# Side-chain requirements of a minibinder against a putative pyridoxamine 5'-phosphate oxidase domain

A helical tryptophan is the most distinctive residue of the binding site, which also takes in nonpolar strand residues and a proline-containing loop. The target is a pyridoxamine 5'-phosphate oxidase putative domain-containing protein from Alphaproteobacteria, and its partner is a 63-residue minibinder.

Target sequence: MIDNAIAEFVEGAVMTILASRDQGFHPAIGRGVGTRRAADGHLLDTMVSRAQWPDLIANLAPGAPLAVTFVAPDDYRTFQIKGVIEAVTPASDGDRAFTHAYHRDIHRVLTALGVTEGQIGFWLTDADLWCLRYRPTDVFVQTPGPRAGTRLEQCP

Starting binder sequence: MKKLLFEIFMNLELNDDESLFVVEYIDEDGNVVTKKIISKKKEIPKDINPFTDSVDEIIKKLR

Predicted structure:
């Protein structure tokens, strides 16, 4: 179970990048459009467009490893969560509403930083939206600087 | 000049001796670019400074 401080960070207006790999270790990446706690904080959900990122999702079945990196766009504070997929399911109506709330929050942050509307569209896709539910196994600080790569101890 | 949008460090273990790093930036034409770097480094170099390093310097340090 991850600390409340880390959970609040990943649930916020942060840029979210996922990585997966196939059995031949060929990597695929994708962008997350909203992350929330699930199963009383033991799991995380991250929403991803399969239309935009089909290769990422193709590697993800229950038991598959996953790395998710969360970056605050204003100061580059960065945490990486490694985990194992529990479920990959089509988004419900509630999941879509959650992604749209994330879209509003991240759009506000990015425009304040001078990112253009056309550029923001790169981050804000919801075509064929899927919920990736995963169990965190490790949390790393990846904020650039002397602490990068540090594994954090999480609460039981 | 390339404008760092932010650094995205993905340390997903690809095999026993390689890691994936990702850098994202806005290029001279205003396009969002995502660059994947496969490297033998197991950790993000501690001397990367996203406020002062150019995108090209960051990519070089990751290789």
């Amino acid at each position: 179970m991850i600390d409340n401080a880390i959970a609040e960070f990943v649930e916020g207006a942060v840029m979210t990048i996922l990585a997966s790999r196939d059995q031949g270790f060929h990597p695929a990446i994708g962008r997350g459009v909203g992350t929330r706690r699930a199963a009383d904080g033991h799991l995380l959900d991250t929403m991803v467009s399969r239309a935009q990122w089909p290769d990422l999702i193709a590697n993800l079945a229950p038991g598959a490893p996953l790395a998710v990196t969360f970056v605050a766009p204003d100061d580059y504070r960065t945490f990486q969560i490694k985990g194992v997929i529990e479920a990959v399911t089509p988004a419900s109506d509630g999941d879509r509403a959650f992604t749209h709330a994330y879209h509003r929050d991240i759009h506000r942050v990015l425009t304040a930083l001078g990112v253009t509307e056309g550029q923001i569209g790169f981050w804000l896709t919801d075509a064929d939206l899927w919920c990736l539910r995963y169990r965190p196994t490790d949390v790393f600080v990846q904020t650039p600087g002397p602490r990068a790569g540090t594994r954090l101890e999480q609460c039981p | 000049m390339k404008k760092l949008l932010f650094e995205i460090f993905m340390n997903l273990e690809l095999n026993d001796d390689e890691s994936l790093f990702v850098v994202e930036y806005i290029d001279e034409d205003g396009n969002v670019v995502t660059k994947k770097i496969i490297s033998k480094k197991k950790e993000i170099p501690k001397d990367i400074n996203p406020f002062t390093d150019s995108v090209d310097e960051i990519i070089k340090k990751l290789r």

All structures are computed, and effects on binding are inferred from these models rather than measured.

Initially, the binder's first strand lays F6, I8 and M10 across a target surface that includes M15, I17, T69 and V71. Its second and third strands meet the tryptophan, W123, and its later loop lies against target Y76 and the segment from Q142 to A148. Each design derives from the parent, meaning the best sequence so far.

## P50W

Binder P50, a loop residue resting on target Y76 and P144, becomes tryptophan. Predicted binding is weaker, and the parent is kept. W50 touches P144 and G145 and hydrogen-bonds to the G145 backbone, but leaves Y76. Binder I44 and K46 also lose contacts, suggesting that replacing proline disturbs the wider loop.

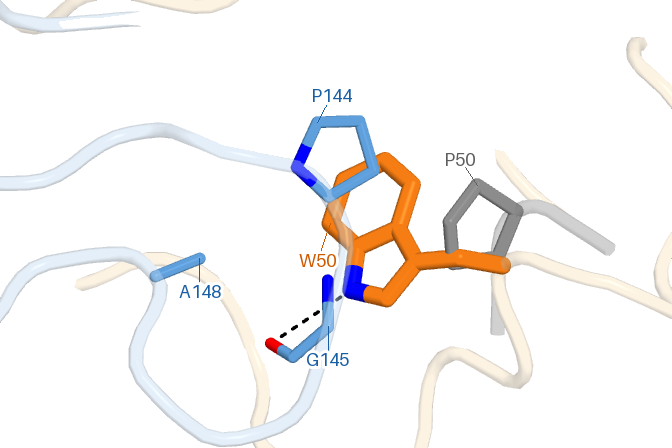
P50W near target P144, G145 and A148, with the old binder laid onto the new pose (old side chain gray, new orange, target residues blue). Here and below, any dashes link polar atoms that lie close in one sampled model; the text counts only contacts that most of the models share.

## L12D/V32I

These mutations alter binder L12, in a loop against target A19, S20, R21 and A67, and V32, on the third strand against Q119, F122 and W123. Predicted affinity hardly moves, so neither is retained. I32 keeps the same partners, while D12 trades its packing for a salt bridge with target K82, which may compensate.

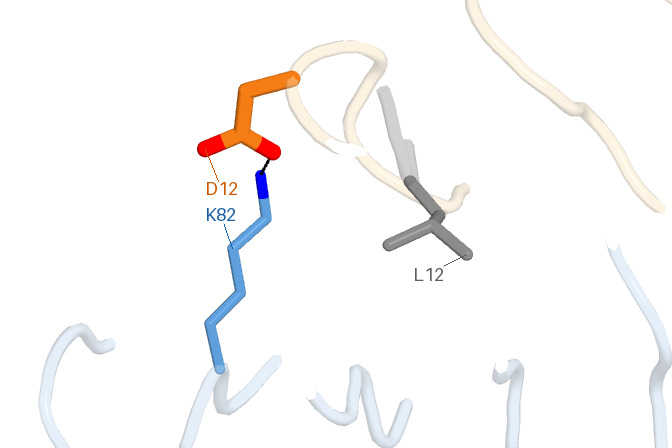
L12D beside target K82, with the old binder superimposed on the new pose.

## L12A

Alanine now truncates the same leucine, removing most of the side chain that meets target A19 through R21 and A67. Predicted binding is essentially unchanged, and the parent stands. A12 only grazes target K82, so the leucine's packing appears dispensable in this background.

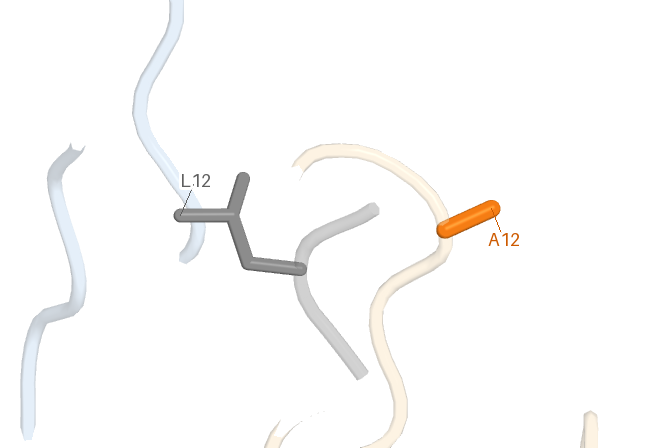
L12A, with the old binder superimposed on the new pose.

## L12F/I44P

Phenylalanine replaces binder L12 at that patch, and proline replaces I44, a loop residue touching target Q142 and A148. The pair is expected to enhance affinity, and this design becomes the parent. F12 adds target L66 to the leucine's partners, P44 lies against A148 and G149, and binder I48 reaches P144. Broader packing or a stiffer loop could be responsible, but their contributions cannot be separated.

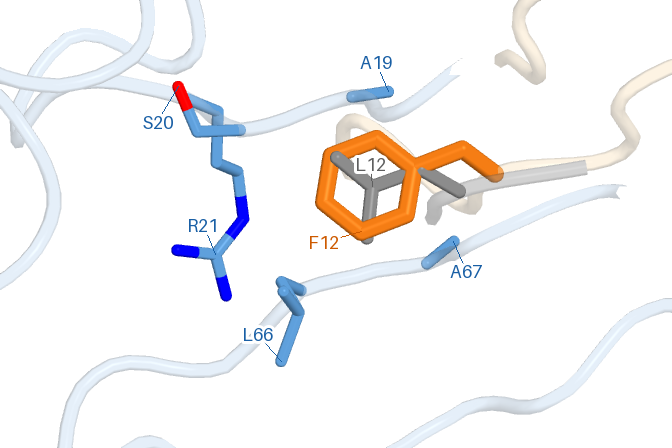
L12F among target A19, S20, R21, L66 and A67.

## N15D/V32I

Binder N15, a loop residue against target F25, becomes aspartate, while V32 again gains a carbon beside Q119, F122 and W123. No clear change in affinity is predicted, and the parent is kept. D15 only brushes F25, and I32 preserves the helix contacts. New backbone hydrogen bonds to target Q80 and Q142 bring no evident net benefit.

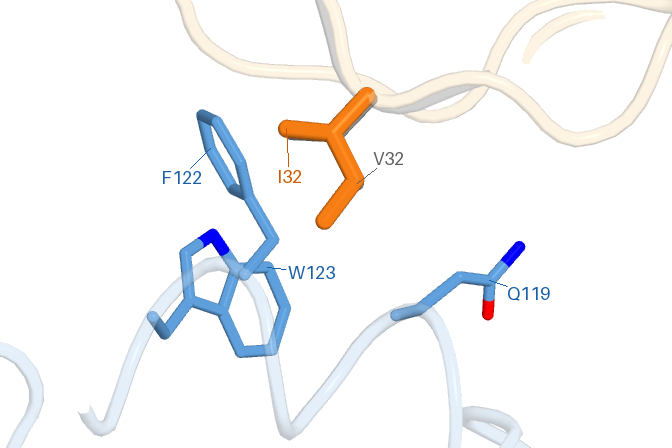
V32I beside target Q119, F122 and W123.

## N11S/K36R

In the parent, binder loop residue N11 makes a backbone hydrogen bond to target Q80, and third-strand K36 leans on I29. With serine and arginine in their places, predicted binding stays level, and neither is adopted. S11 bonds to target K82 instead, while R36 still meets I29, probably through an aliphatic stem like that of lysine.

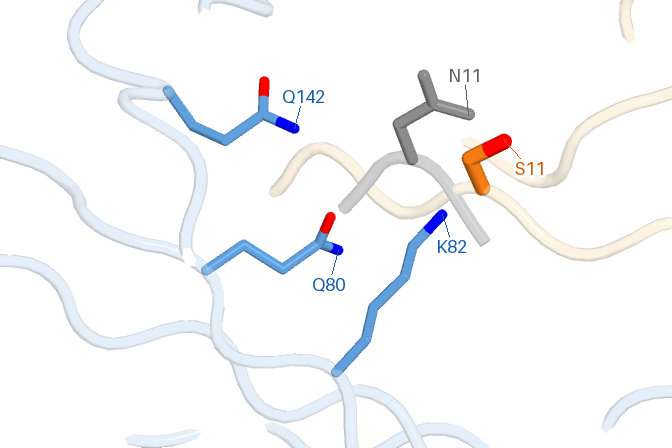
N11S near target Q80, K82 and Q142.

## F6Y/T34E

Binder F6, on the first strand against target M15 and W123, gains a hydroxyl, and third-strand T34, hydrogen-bonded to R31, becomes glutamate. Predicted binding is far weaker, and the design is discarded. The complex cannot be modelled reliably, so contacts offer no explanation. Burying a hydroxyl or losing the threonine's interaction could be costly, but neither mutation can be singled out.

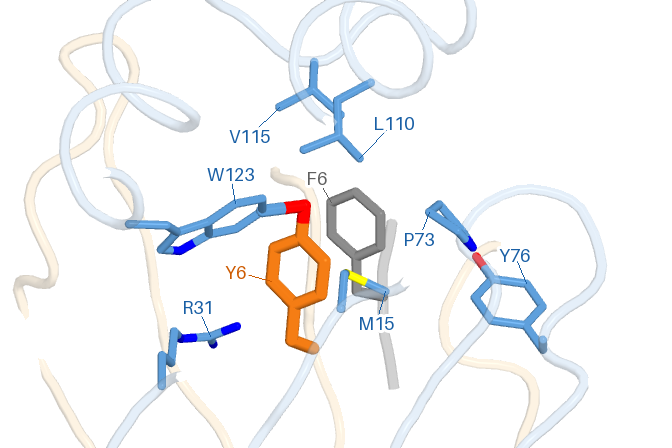
F6Y with target M15, R31, P73, Y76, L110, V115 and W123.

## K46E

This mutation reverses the charge of binder K46, a loop residue that touches target P146 and hydrogen-bonds to the A148 backbone. It is expected to reduce affinity and is not kept. E46 still meets P146, but the hydrogen bond disappears, as does the contact of binder I48 with P144. A likely reason is that glutamate cannot donate a hydrogen bond to a backbone carbonyl.

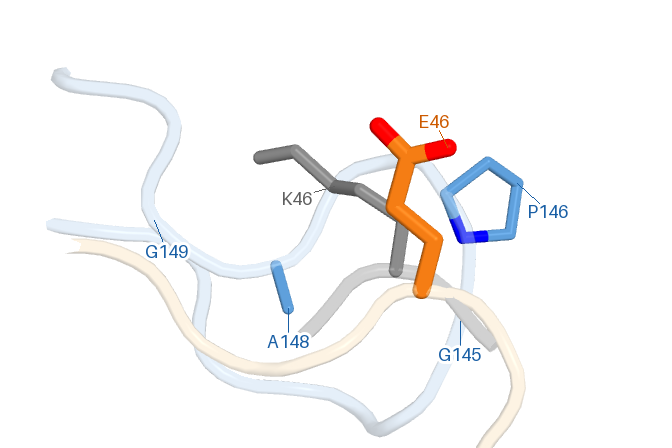
K46E beside target G145, P146, A148 and G149.

## K36E

The same reversal is applied to binder K36, which lies on target I29. Predicted affinity is about equal to that of the parent, which remains in place. E36 keeps the I29 contact, suggesting that the carbon stem matters more here than the terminal charge.

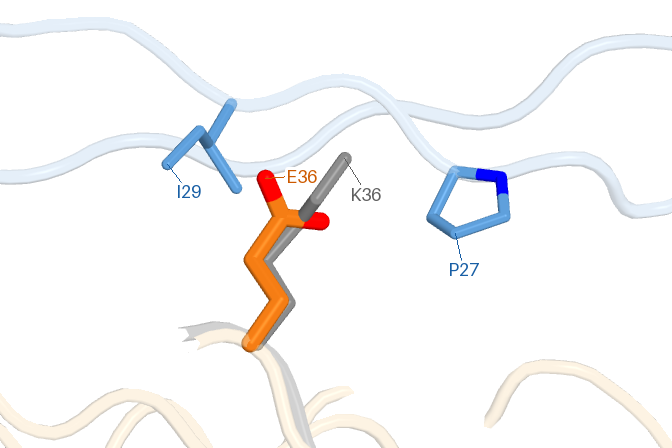
K36E near target P27 and I29.

## E7L

Leucine replaces binder E7, a first-strand residue in contact with target Y76. The mutation is predicted to be neutral and is left behind. L7 touches target P144 instead, apparently exchanging one contact for another of similar value.

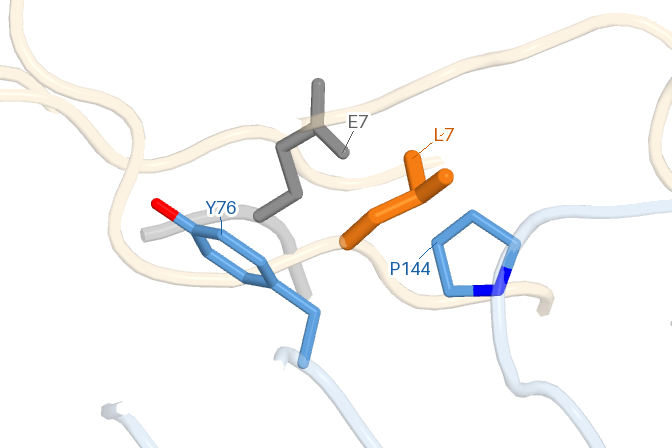
E7L with target Y76 and P144.

## N15H

Binder N15, in its loop against target F25, becomes histidine. Modelled binding is much as before, and the parent stays. H15 makes only glancing contact with target G24 and F25, so its ring seems to find little useful surface.

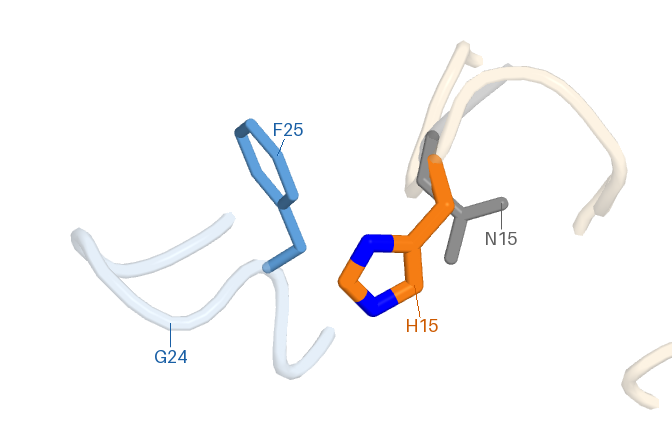
N15H near target G24 and F25.

## I26R

Binder I26, on the second strand against target Q119, becomes arginine. A large loss of affinity is predicted, and the mutation is dropped. R26 reaches target V115 and hydrogen-bonds to the G114 backbone, but leaves Q119. Binder E24 also loses its hydrogen bond to W123, and V32 its contact with F122, suggesting that the long, charged side chain unsettles the fit against the helix.

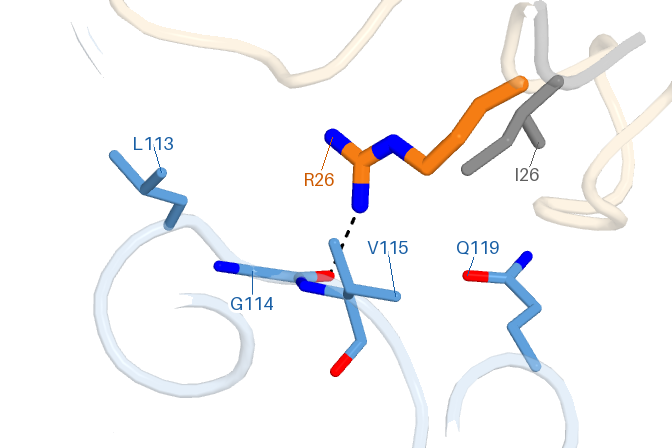
I26R among target L113, G114, V115 and Q119.

## L20K/P50I

Lysine replaces binder L20, on the second strand against target P27, and isoleucine replaces P50, against Y76 and P144. Together they are expected to reduce affinity sharply, leaving the parent in place. No dependable binding arrangement emerges to explain why. Either a charge at a nonpolar contact or an altered loop could contribute.

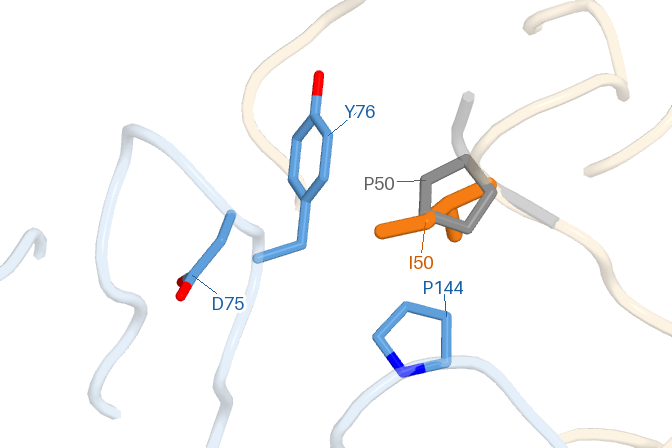
P50I near target D75, Y76 and P144, with the variant laid onto the parent's pose.

## P50L

Binder P50 alone is changed to leucine at its contact with target Y76 and P144. Predicted binding weakens, so proline stays. L50 keeps both partners, but the neighbouring binder residue F51 parts from D75 and Y76. Nonpolar bulk apparently cannot substitute for the backbone geometry that proline imposes.

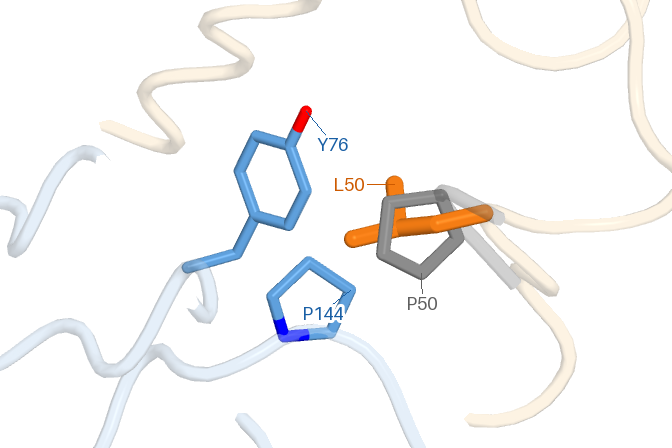
P50L beside target Y76 and P144.

## F51K

Binder F51, a loop residue lying on target D75 and Y76, becomes lysine. Predicted binding is stronger, making this design the new parent. K51 touches only D75, where a positive charge plausibly suits the carboxylate, although no salt bridge is modelled between them. Other changes may contribute: binder E13 forms a salt bridge with target R21, V22 meets I29, and K3 hydrogen-bonds to the L113 backbone.

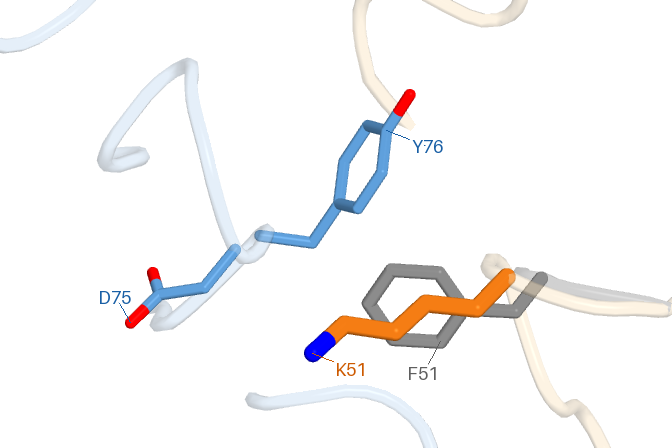
F51K beside target D75 and Y76.

## I8P

Proline replaces binder I8, which sits within the first strand against target I17 and T69. This is expected to reduce affinity greatly and is rejected. P8 has no consistent target partner, binder F6 leaves M15, and F9 loses its backbone hydrogen bond to Q80. Proline lacks an amide hydrogen and restricts the backbone, so it probably distorts the strand.

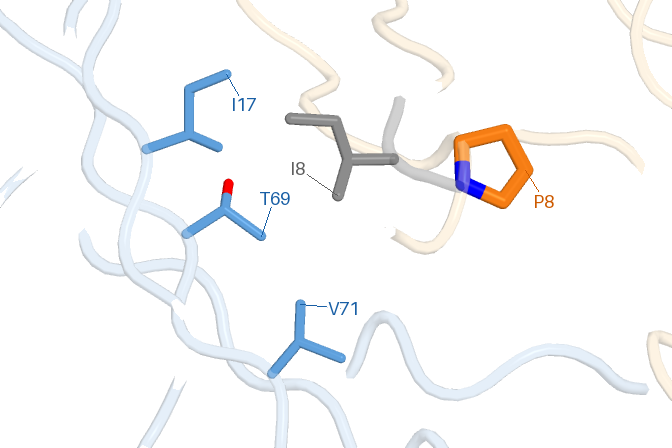
I8P with target I17, T69 and V71.

## F12I

Binder F12, whose ring now spans target A19 through R21 and P65 through A67, becomes isoleucine. The mutation is expected to enhance affinity and is carried into the parent. I12 keeps only A19, S20 and R21, while binder M10 regains a contact with target L18. The smaller side chain may let the adjoining strand settle, although the contacts do not clearly explain the gain.

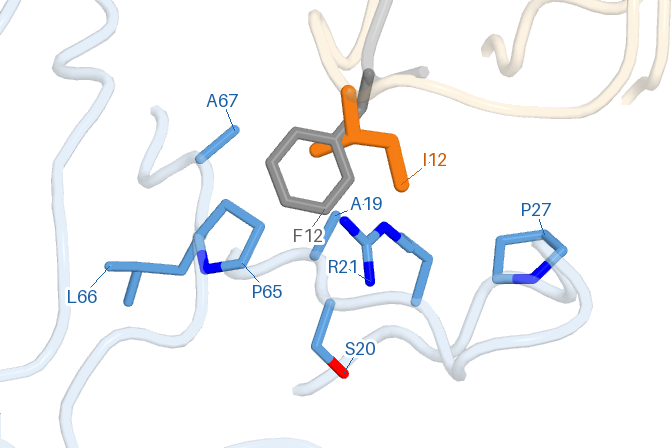
F12I with target A19, S20, R21, P27, P65, L66 and A67.

## N11F

Phenylalanine replaces binder N11, which in this parent nestles against target K82 and F140. Predicted affinity falls steeply, and asparagine is retained. F11 makes a backbone hydrogen bond to target Q80 but loses that packing. Binder F6 also leaves I17 and V71, and I8 leaves T69. Since serine was tolerated alongside K36R, the ring's bulk may be displacing the first strand.

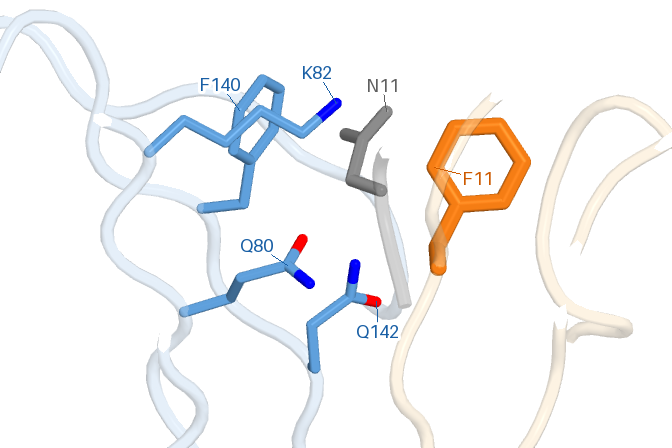
N11F among target Q80, K82, F140 and Q142.

## P50V

Valine takes the place of binder P50 against target Y76 and P144. Predicted binding is much weaker, and the parent is unchanged. V50 retains both partners, so the contacts do not account for the loss. As with the other replacements here, a conformational role for proline is plausible.

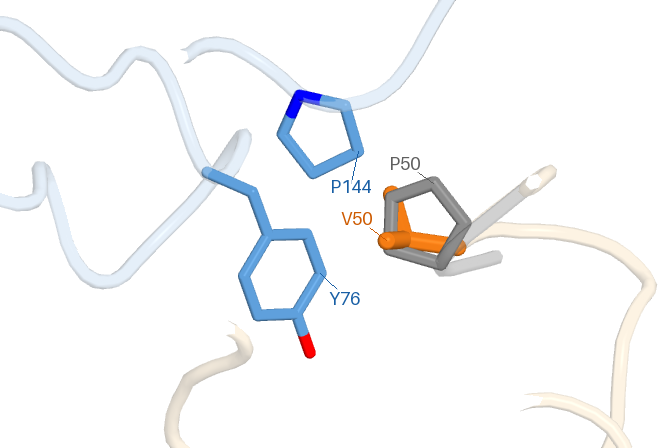
P50V beside target Y76 and P144.

## L12I/I44P/F51K and the preferences of the site

The best design carries L12I/I44P/F51K relative to the start, and its predicted binding is far stronger, with a confidently modelled interface.

Final binder sequence: MKKLLFEIFMNIELNDDESLFVVEYIDEDGNVVTKKIISKKKEPPKDINPKTDSVDEIIKKLR

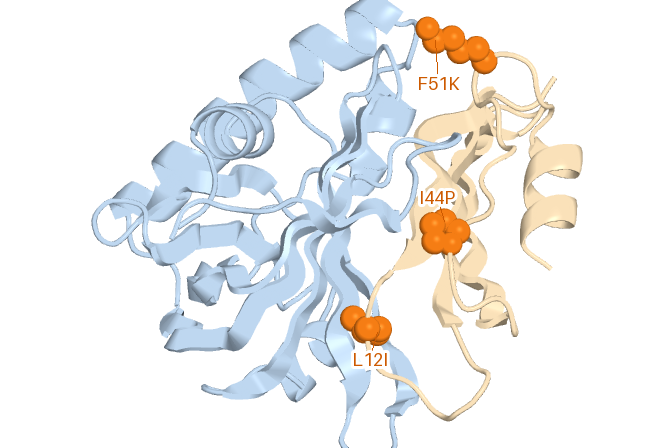
The final complex, with the target pale blue, the binder pale orange and the side chains of L12I/I44P/F51K as orange spheres.

The predictions favor an undistorted first strand, with nonpolar binder F6, I8 and M10 covering the target surface around I17 and T69, and F9 making a backbone hydrogen bond to Q80. A small polar residue suits binder position 11. Position 12 is permissive, but isoleucine is preferred to phenylalanine despite its narrower footprint. Around target W123, the favored arrangement has aliphatic residues at binder positions 26 and 32, with E24 linking R31 and W123.

In the binder's later loop, the models favor proline at 50, lysine at 46 for the target A148 backbone, and lysine at 51 beside D75. Proline at 44 belongs to the best design but is never tested alone. Binder positions 7, 15 and 36 tolerate the substitutions examined. The changes to avoid, by these predictions, are proline at 8, a bulky ring at 11, arginine at 26, glutamate at 46 and replacement of P50, along with the pairs F6Y/T34E and L20K/P50I.